Student: The target is an organic solvent tolerance-like N-terminal domain-containing protein from Commensalibacter, possibly just one domain of it.

Target sequence: MKLKFLNKATLFMAAAGAVMLLSSASAMAKGEIYNSTGVVVGHIDENGNIYDNKTGFKGRLQKDGSVYGQDNKLVGRVDTNGAIFDKTNVQVGQYDATNGNIYNARREVIGHLQKDGNVYTADATLIGKVDPGNVIGAIMLLKHD

Starting minibinder, 71 residues: MSSASSELFRDAGDIIREAVRGGGASAELAAMFPPDLSDEELRARVEEARTGPNARLFRRLFFRALAEFPQ

Predicted starting complex, target first:
């Protein structure tokens, strides 16, 4: 899989993980995104708007798992099984809620979202924390780092 | 983050220490990280494992422990 998975467009598709998008009571991923030192680096608001503290508005997450960029064009989506798709409906990743792993298209672990919200890189480095189940925030941390 | 916020943020060393001391870690992970290491020794060993010749094995063992971590 190309590094484009981690660029702006891929980030938003990957950020639409299967978290809360299973239409549970709090299906919208929301909340503050912290780095490893506890500093807020971004957030997702109640309406699905995605913000990065350095660059501002980054895009919007819809309840159906679709992610749109600043230009209001589709970036990608995540289905209820955790599969992560780009704007052309090609799978570029997978989140597995049973073990917390986030995989790229080659089924390699690229990170991990722990149930308490801690986020780790593939080389076992804690890079931050998000609300439990916020895969979008986890992917933003993984790309930013 | 070794204060109250350390309970909110768990680095790899925190996960490993709890898994090893709690008996949930594999024998291989427990051998790499004995339960009585100091904080400094533990984190130094994690860094060495992350970057050293056993990095692939370490990552496999760590992510298995992380996936099984009780939460």
């Amino acid at each position: 899989m190309k590094l484009k998975f981690l660029n702006k467009a891929t980030l938003f598709m990957a950020a639409a993980g299967a978290v809360m998008l299973l239409s549970s009571a709090s299906a919208m991923a929301k909340g503050e995104i912290y780095n490893s030192t506890g500093v807020v680096v971004g957030h997702i608001d109640e309406n699905g708007n995605i913000y990065d503290n350095k660059t501002g508005f980054k895009g919007r997450l819809q309840k159906d798992g679709s992610v749109y960029g600043q230009d209001n064009k589709l970036v990608g989506r995540v289905d209820t099984n955790g599969a992560i798709f780009d704007k052309t409906n090609v799978q570029v990743g997978q989140y597995d809620a049973t073990n917390g792993n986030i995989y790229n298209a080659r089924r390699e672990v690229i990170g991990h979202l722990q149930k308490d919200g801690n986020v780790y890189t593939a080389d076992a480095t804690l890079i931050g924390k998000v609300d439990p189940g916020n895969v979008i925030g986890a992917i933003m941390l993984l790309k930013h780092d | 983050m070794s204060s109250a916020s350390s309970e909110l943020f768990r680095d790899a060393g925190d996960i490993i220490r709890e898994a090893v001391r709690g008996g949930g870690a594999s024998a291989e992970l427990a051998a790499m990280f004995p339960p009585d290491l100091s904080d400094e020794e533990l984190r130094a060993r994690v860094e060495e494992a992350r970057t050293g010749p056993n990095a692939r094995l370490f990552r496999r063992l760590f992510f298995r422990a992380l996936a099984e971590f009780p939460q």

What is the site like?

Tutor: It spans target strands bearing Tyr34, His112, Gln114, Tyr120 and Lys129, and loops bearing Asp116 and Ala122 through Leu126. All structures and outcomes here come from computation, with no affinity measured. Mutated residues are the binder's, and the partners they touch are the target's. Each design is compared with the parent sequence, the best so far.

Student: Ala12 grazes Tyr120 and Ala124, while Arg50 rests on Asp123 and hydrogen-bonds to Thr125 and the backbone of Asp123 and Ala124. How would Ala12→Leu + Arg50→Leu fare?

Tutor: Likely far worse, with no reliable pose. Leucine cannot replace arginine's hydrogen bonds, though added bulk at 12 may also matter.

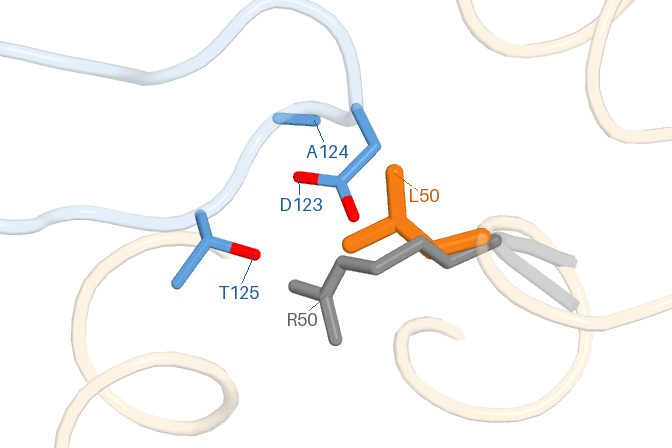
Arg50→Leu overlaid on the parent's pose near Asp123, Ala124 and Thr125, with the old side chain gray, the new orange and target residues blue. The close-ups each come from a single predicted structure, whose polar contacts are dashed; the text counts only contacts that most of the models share.

Student: Ile15 only brushes Tyr120. What does Ile15→Phe do to the strength of the complex?

Tutor: Nothing notable is predicted. The ring skims Gln114 and Tyr120, apparently adding little packing.

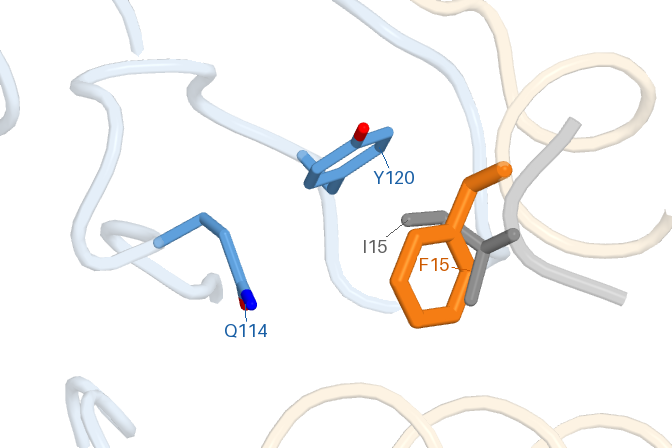
Ile15→Phe near target Gln114 and Tyr120.

Student: Phe9 lies against Tyr34, Gly38, Leu126 and Lys129; Pro35 has no steady partner. How does Phe9→Leu + Pro35→Asp bind?

Tutor: Much more weakly, by prediction, and its placement is uncertain. Losing the ring may cost packing, and replacing proline may loosen a binder loop.

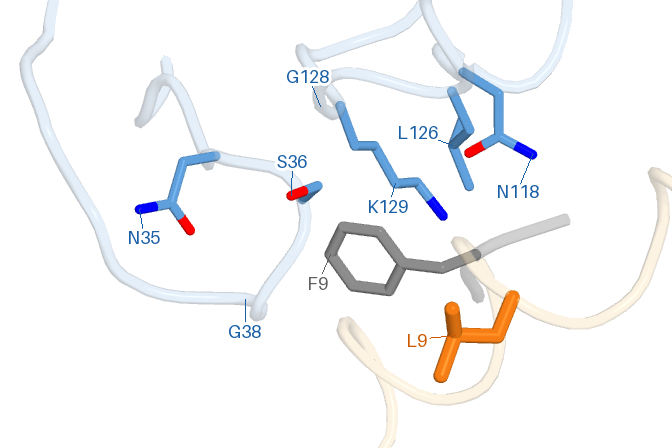
Phe9→Leu near target Gly38, Leu126 and Lys129.

Student: Arg10 forms a salt bridge with Asp116 and backbone hydrogen bonds with Asn118 and Tyr120. Phe63 contacts His112 and Ala122. How does predicted affinity change with Arg10→Gln + Phe63→Tyr?

Tutor: It falls sharply, and no dependable pose emerges. Glutamine lacks the charge to pair with Asp116, but the tyrosine could share the blame.

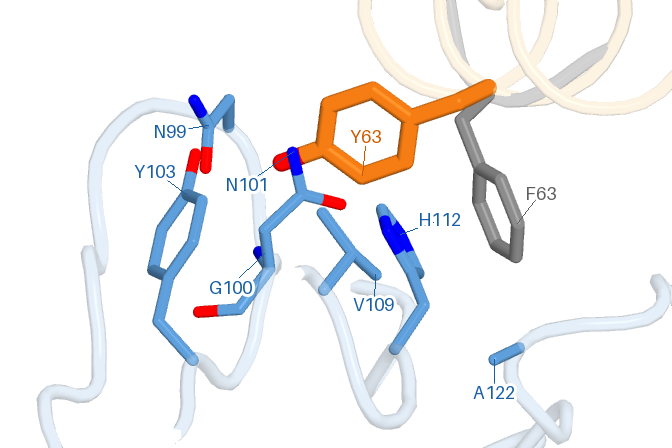
Phe63→Tyr overlaid on the parent's pose near target His112 and Ala122.

Student: Met1 makes no lasting contact. How would Met1→Phe fare?

Tutor: Likely worse, without a trustworthy pose. The contacts don't explain why.

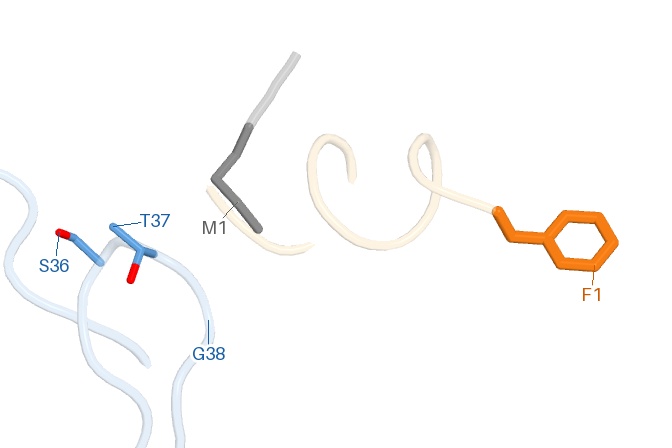
Met1→Phe overlaid on the parent's pose near target Ser36, Thr37 and Gly38.

Student: Phe63 sits on His112 and Ala122, and Phe69 grazes Gln114. What does Phe63→Leu + Phe69→Val do to the complex?

Tutor: It weakens it in the model. Leu63 touches Val109 and His112 but loses Ala122, while Val69 still grazes Gln114. Leucine may fill the ring's space poorly, though neither mutation is isolated.

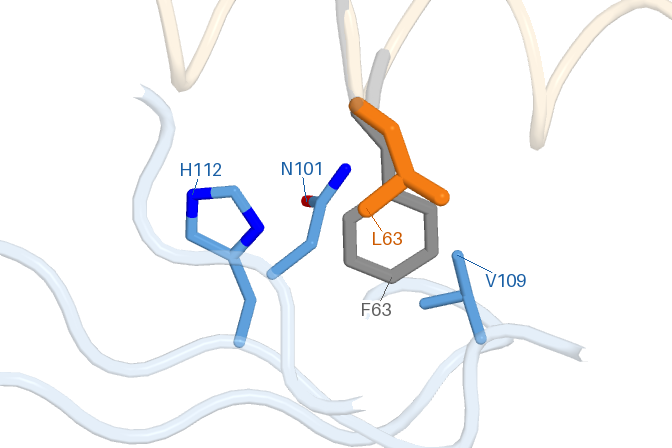
Phe63→Leu near target Val109 and His112, with the old binder overlaid on the new pose.

Student: Leu66 contacts His112, Gln114 and Tyr120, with a backbone hydrogen bond to Gln114. Taking it with Phe9, from the Tyr34 patch, how does Phe9→Leu + Leu66→Phe bind?

Tutor: More weakly, it is predicted. Leu9 trades Tyr34 and Gly38 for Thr37, and Phe66 loses Tyr120 and the hydrogen bond. The binder's Phe62 also leaves Tyr120, although Ile15 gains it. Both swaps may fit the surface less well.

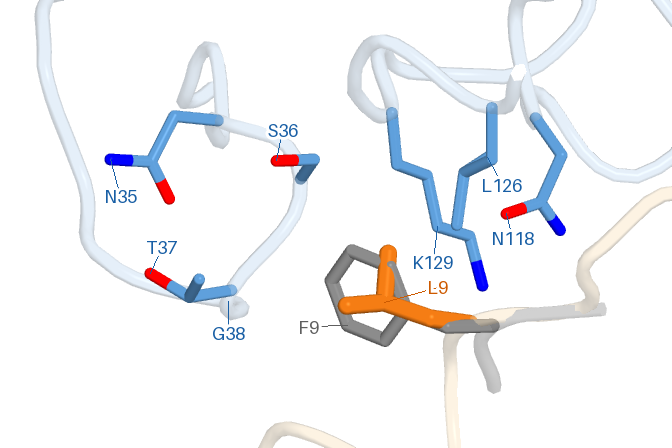
Phe9→Leu near target Thr37, Leu126 and Lys129.

Student: Ala12 lightly touches Tyr120 and Ala124, and Gln71 brushes Lys115 and Asp116. What happens to predicted affinity with Ala12→Ser + Gln71→Asn?

Tutor: It rises, and this becomes the parent sequence. Ser12 hydrogen-bonds to the backbone of Ala124, and Asn71 rests on Lys115. The binder's Ile15 settles onto Tyr120, while Leu66 loses its packing with Gln114. A small hydroxyl plausibly suits the exposed loop backbone, but either mutation could be responsible.

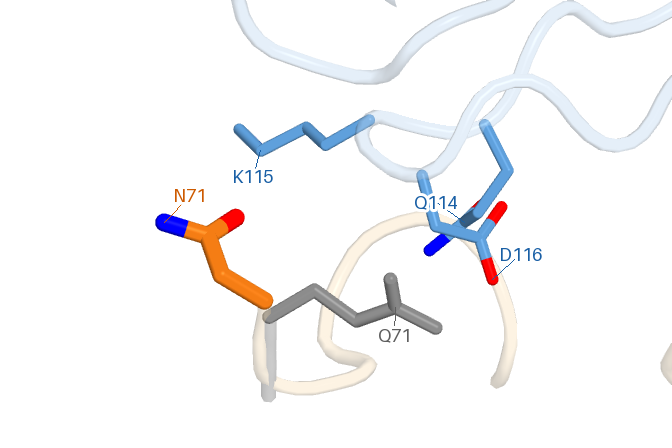
Gln71→Asn near target Gln114, Lys115 and Asp116.

Student: Arg10 pairs with Asp116, and Phe62 covers Tyr120 and Ala124. How would Arg10→Phe + Phe62→Tyr fare?

Tutor: Likely far worse, with no convincing pose. The salt bridge is again impossible, and a hydroxyl at 62 may be awkward to bury.

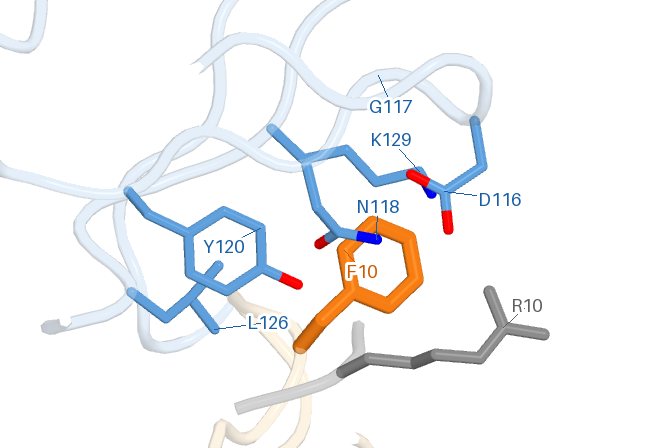
Arg10→Phe overlaid on the parent's pose near target Asp116, Asn118 and Tyr120.

Student: Leu8 has a backbone hydrogen bond with Lys129, and Ile15 leans on Tyr120. What does Leu8→Phe + Ile15→Val do to the complex?

Tutor: Nothing notable in the prediction. Phe8 keeps the bond and adds packing on Tyr34 and Lys129, Val15 keeps Tyr120, and Phe63 slips off Val109. Extra contact need not mean extra strength.

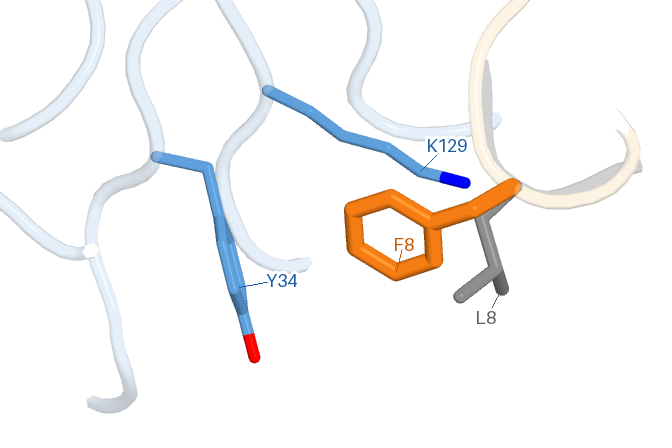
Leu8→Phe near target Tyr34 and Lys129.

Student: Leu8 has that same backbone bond, and Gly24 has no steady contact. How does Leu8→Phe + Gly24→Ile bind?

Tutor: About as the parent sequence does, by prediction. Phe8 again reaches Tyr34 and Lys129, and Ile24 finds no stable partner. Phe9 gains Gly128 and Leu66 regains Gln114, to no evident benefit.

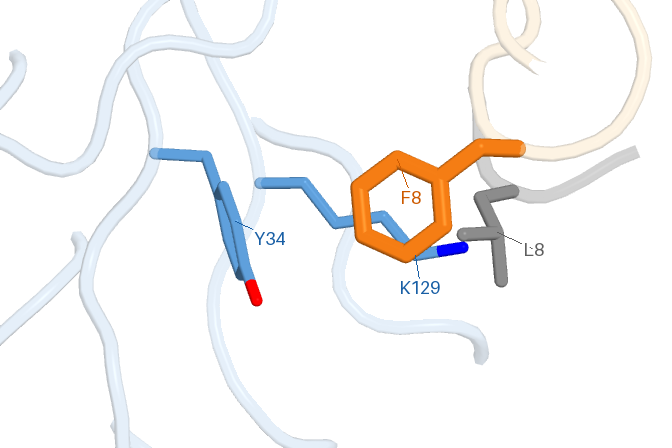
Leu8→Phe beside target Tyr34 and Lys129.

Student: Phe63 now touches Val109, His112 and Ala122, and Asn71 touches Lys115. Where does predicted affinity go with Phe63→Tyr + Asn71→Asp?

Tutor: It falls. Tyr63 keeps those partners, adds Gly111 and hydrogen-bonds to the backbone of Thr121 and Ala122; Asp71 stays on Lys115. The contacts offer no explanation. Perhaps the hydroxyl or the new charge pays a price for shedding water.

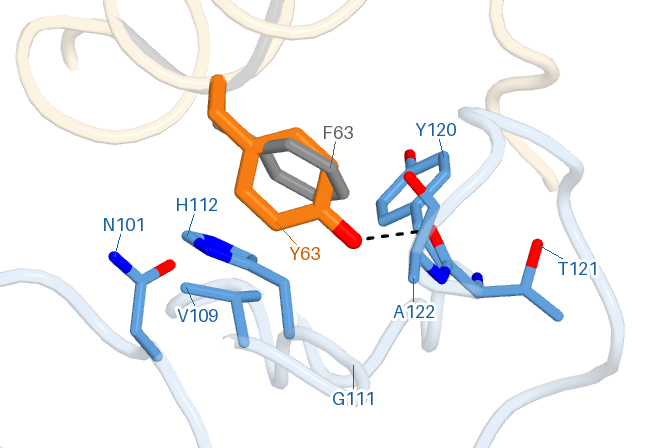
Phe63→Tyr near target Val109, His112, Thr121 and Ala122.

Student: Phe9 occupies the Tyr34 and Leu126 patch, and Phe62 lies over Tyr120 and Ala124. How would Phe9→His + Phe62→Trp fare?

Tutor: Likely far worse, with its pose unresolved. Histidine may be too polar, tryptophan too bulky, or both.

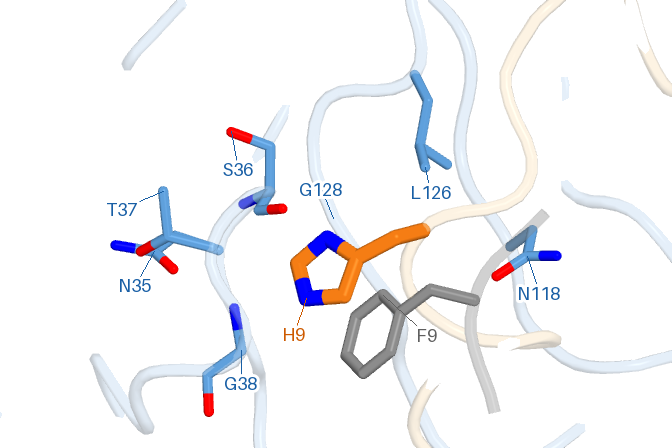
Phe9→His near target Gly38, Leu126 and Gly128.

Student: Given Phe9's contacts with Tyr34, Gly38, Leu126 and Lys129, what does Phe9→Tyr alone do to the complex?

Tutor: It is predicted to weaken it. Tyr9 loses Leu126 while keeping the rest. Only a hydroxyl is added, which suggests this patch prefers a plain nonpolar ring.

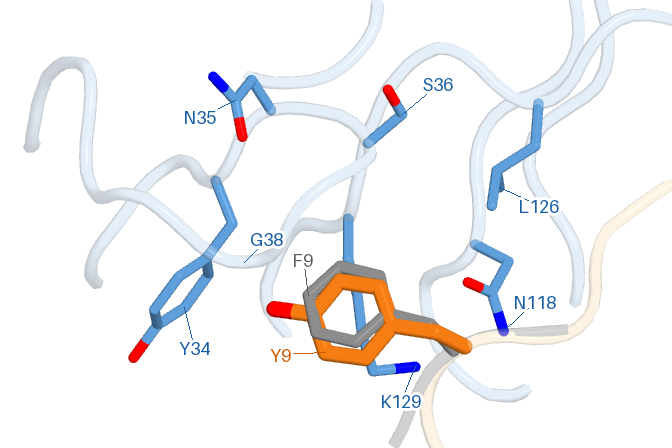
Phe9→Tyr near target Tyr34, Gly38, Leu126 and Lys129.

Student: Phe69 scarcely reaches Gln114. How does Phe69→Leu bind?

Tutor: More tightly in the model, making it the new parent sequence. Leu69 forms a backbone hydrogen bond with Lys115, and Leu66 packs against Gln114 again. Leucine may let the binder's tail settle closer. Smaller is not necessarily enough, since the design with Val69 lacks that bond.

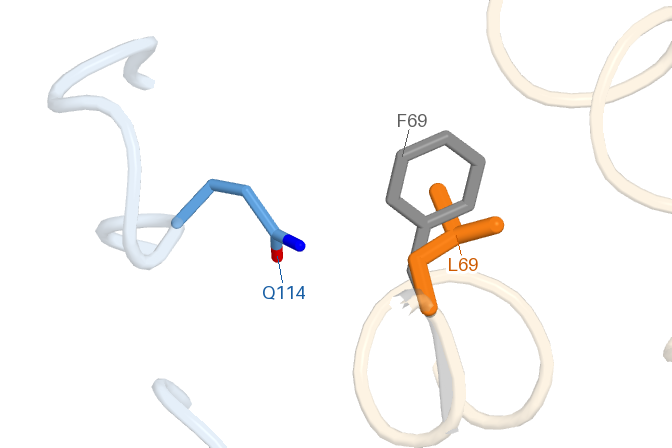
Phe69→Leu near target Gln114.

Student: Arg50 currently makes a salt bridge with Asp123 and hydrogen-bonds to its backbone and to Thr125. How does predicted affinity respond to Arg50→Asn?

Tutor: It drops steeply, leaving no credible pose. Asparagine is polar but short and neutral. Like leucine, it probably lacks the reach and charge this acidic loop calls for.

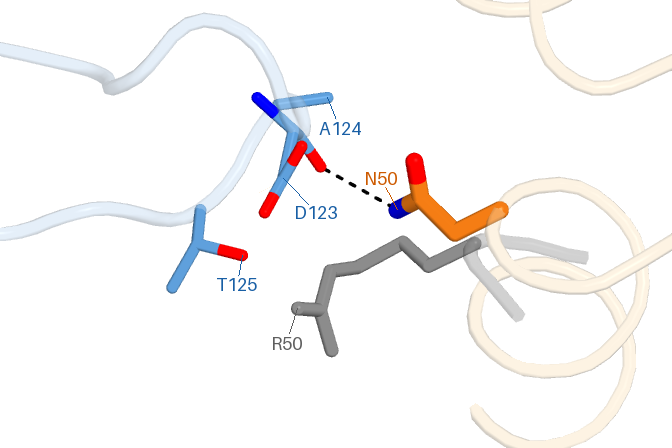
Arg50→Asn overlaid on the parent's pose near target Asp123, Ala124 and Thr125.

Student: Arg59 rests against Asp123. How would Arg59→Phe fare?

Tutor: Likely far worse, again without a reliable pose. Even with no salt bridge, a positive side chain presumably suits that carboxylate better than a greasy ring does.

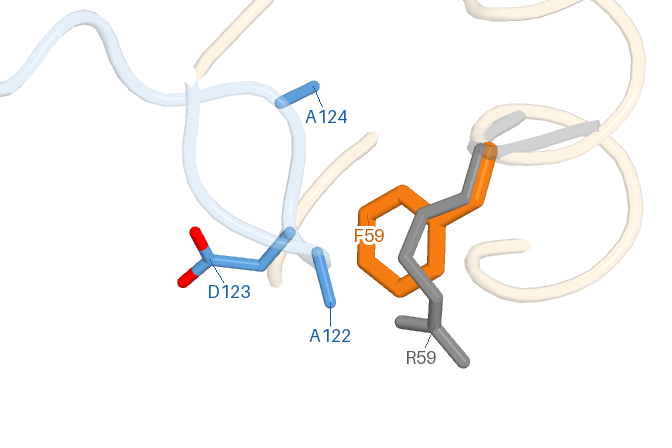
Arg59→Phe overlaid on the parent's pose near target Ala122, Asp123 and Ala124.

Student: Leu8 makes backbone hydrogen bonds with Asn118 and Lys129, and Arg59 lies on Asp123. What does Leu8→Phe + Arg59→Lys do to the complex?

Tutor: It is predicted to strengthen it, so both mutations enter the parent sequence. Lys59 adds a salt bridge with Asp123. Phe8 packs on Tyr34 and Lys129, keeping only the Lys129 bond, while Arg10 picks up a backbone bond with Asn118 and Phe9 gains Ser36 and Gly128. Earlier designs with Phe8 show no gain, which points toward lysine, though it is never tested alone.

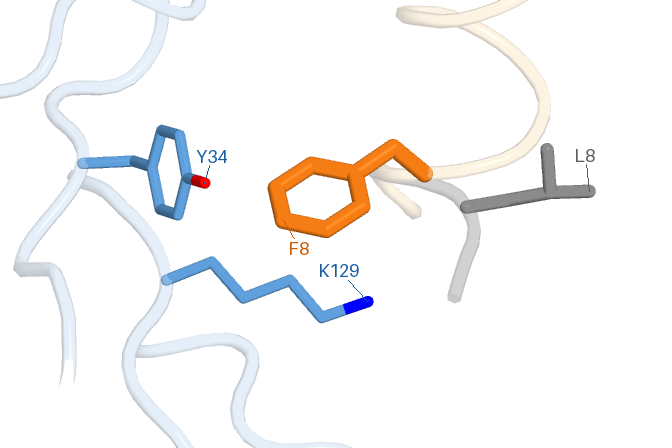
Leu8→Phe alongside target Tyr34 and Lys129.

Student: Glu7 has no regular partner, and Ile15 contacts Tyr120. How does Glu7→Ser + Ile15→Val bind?

Tutor: Much as the parent sequence does, by prediction. Ser7 remains without a partner and Val15 keeps Tyr120, so the interface seems little altered.

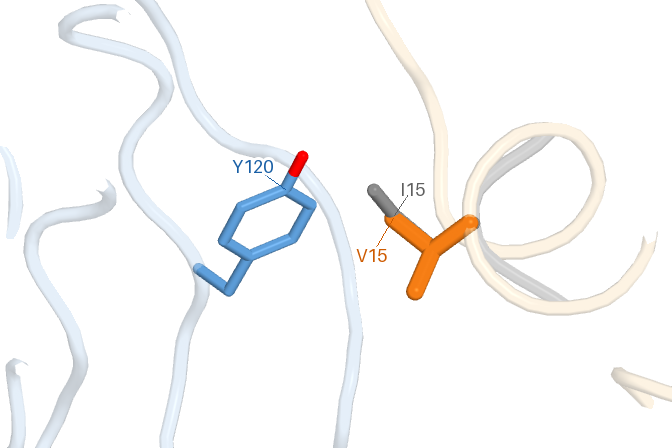
Ile15→Val near target Tyr120.

Student: Which design is best overall?

Tutor: The one carrying Leu8→Phe + Ala12→Ser + Arg59→Lys + Phe69→Leu + Gln71→Asn. It is predicted to bind far better than the start, with a confidently modelled interface.

Final sequence: MSSASSEFFRDSGDIIREAVRGGGASAELAAMFPPDLSDEELRARVEEARTGPNARLFKRLFFRALAELPN

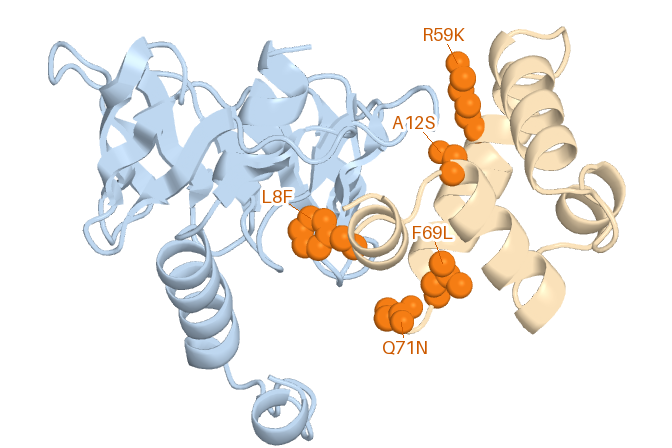
The final complex, with the target pale blue, the binder pale orange and side chains that differ from the start as orange spheres.

Student: So what does this target want from a binder?

Tutor: The predictions favor positive charges facing its aspartates: Arg50 and Lys59 at Asp123, and probably Arg10 at Asp116. They favor nonpolar packing from Phe9 on the Tyr34 and Leu126 patch and, less certainly because the evidence comes from paired mutations, from Phe62, Phe63 and Leu66 around Tyr120 and His112. Leu69 suits the edge near Lys115, and Ser12 offers a hydrogen bond to the Ala124 backbone. Position 15 tolerates several hydrophobic side chains, and 8 accepts leucine or phenylalanine. The predictions argue against removing those positive charges, and against shrinking, enlarging or adding polarity to the central phenylalanines.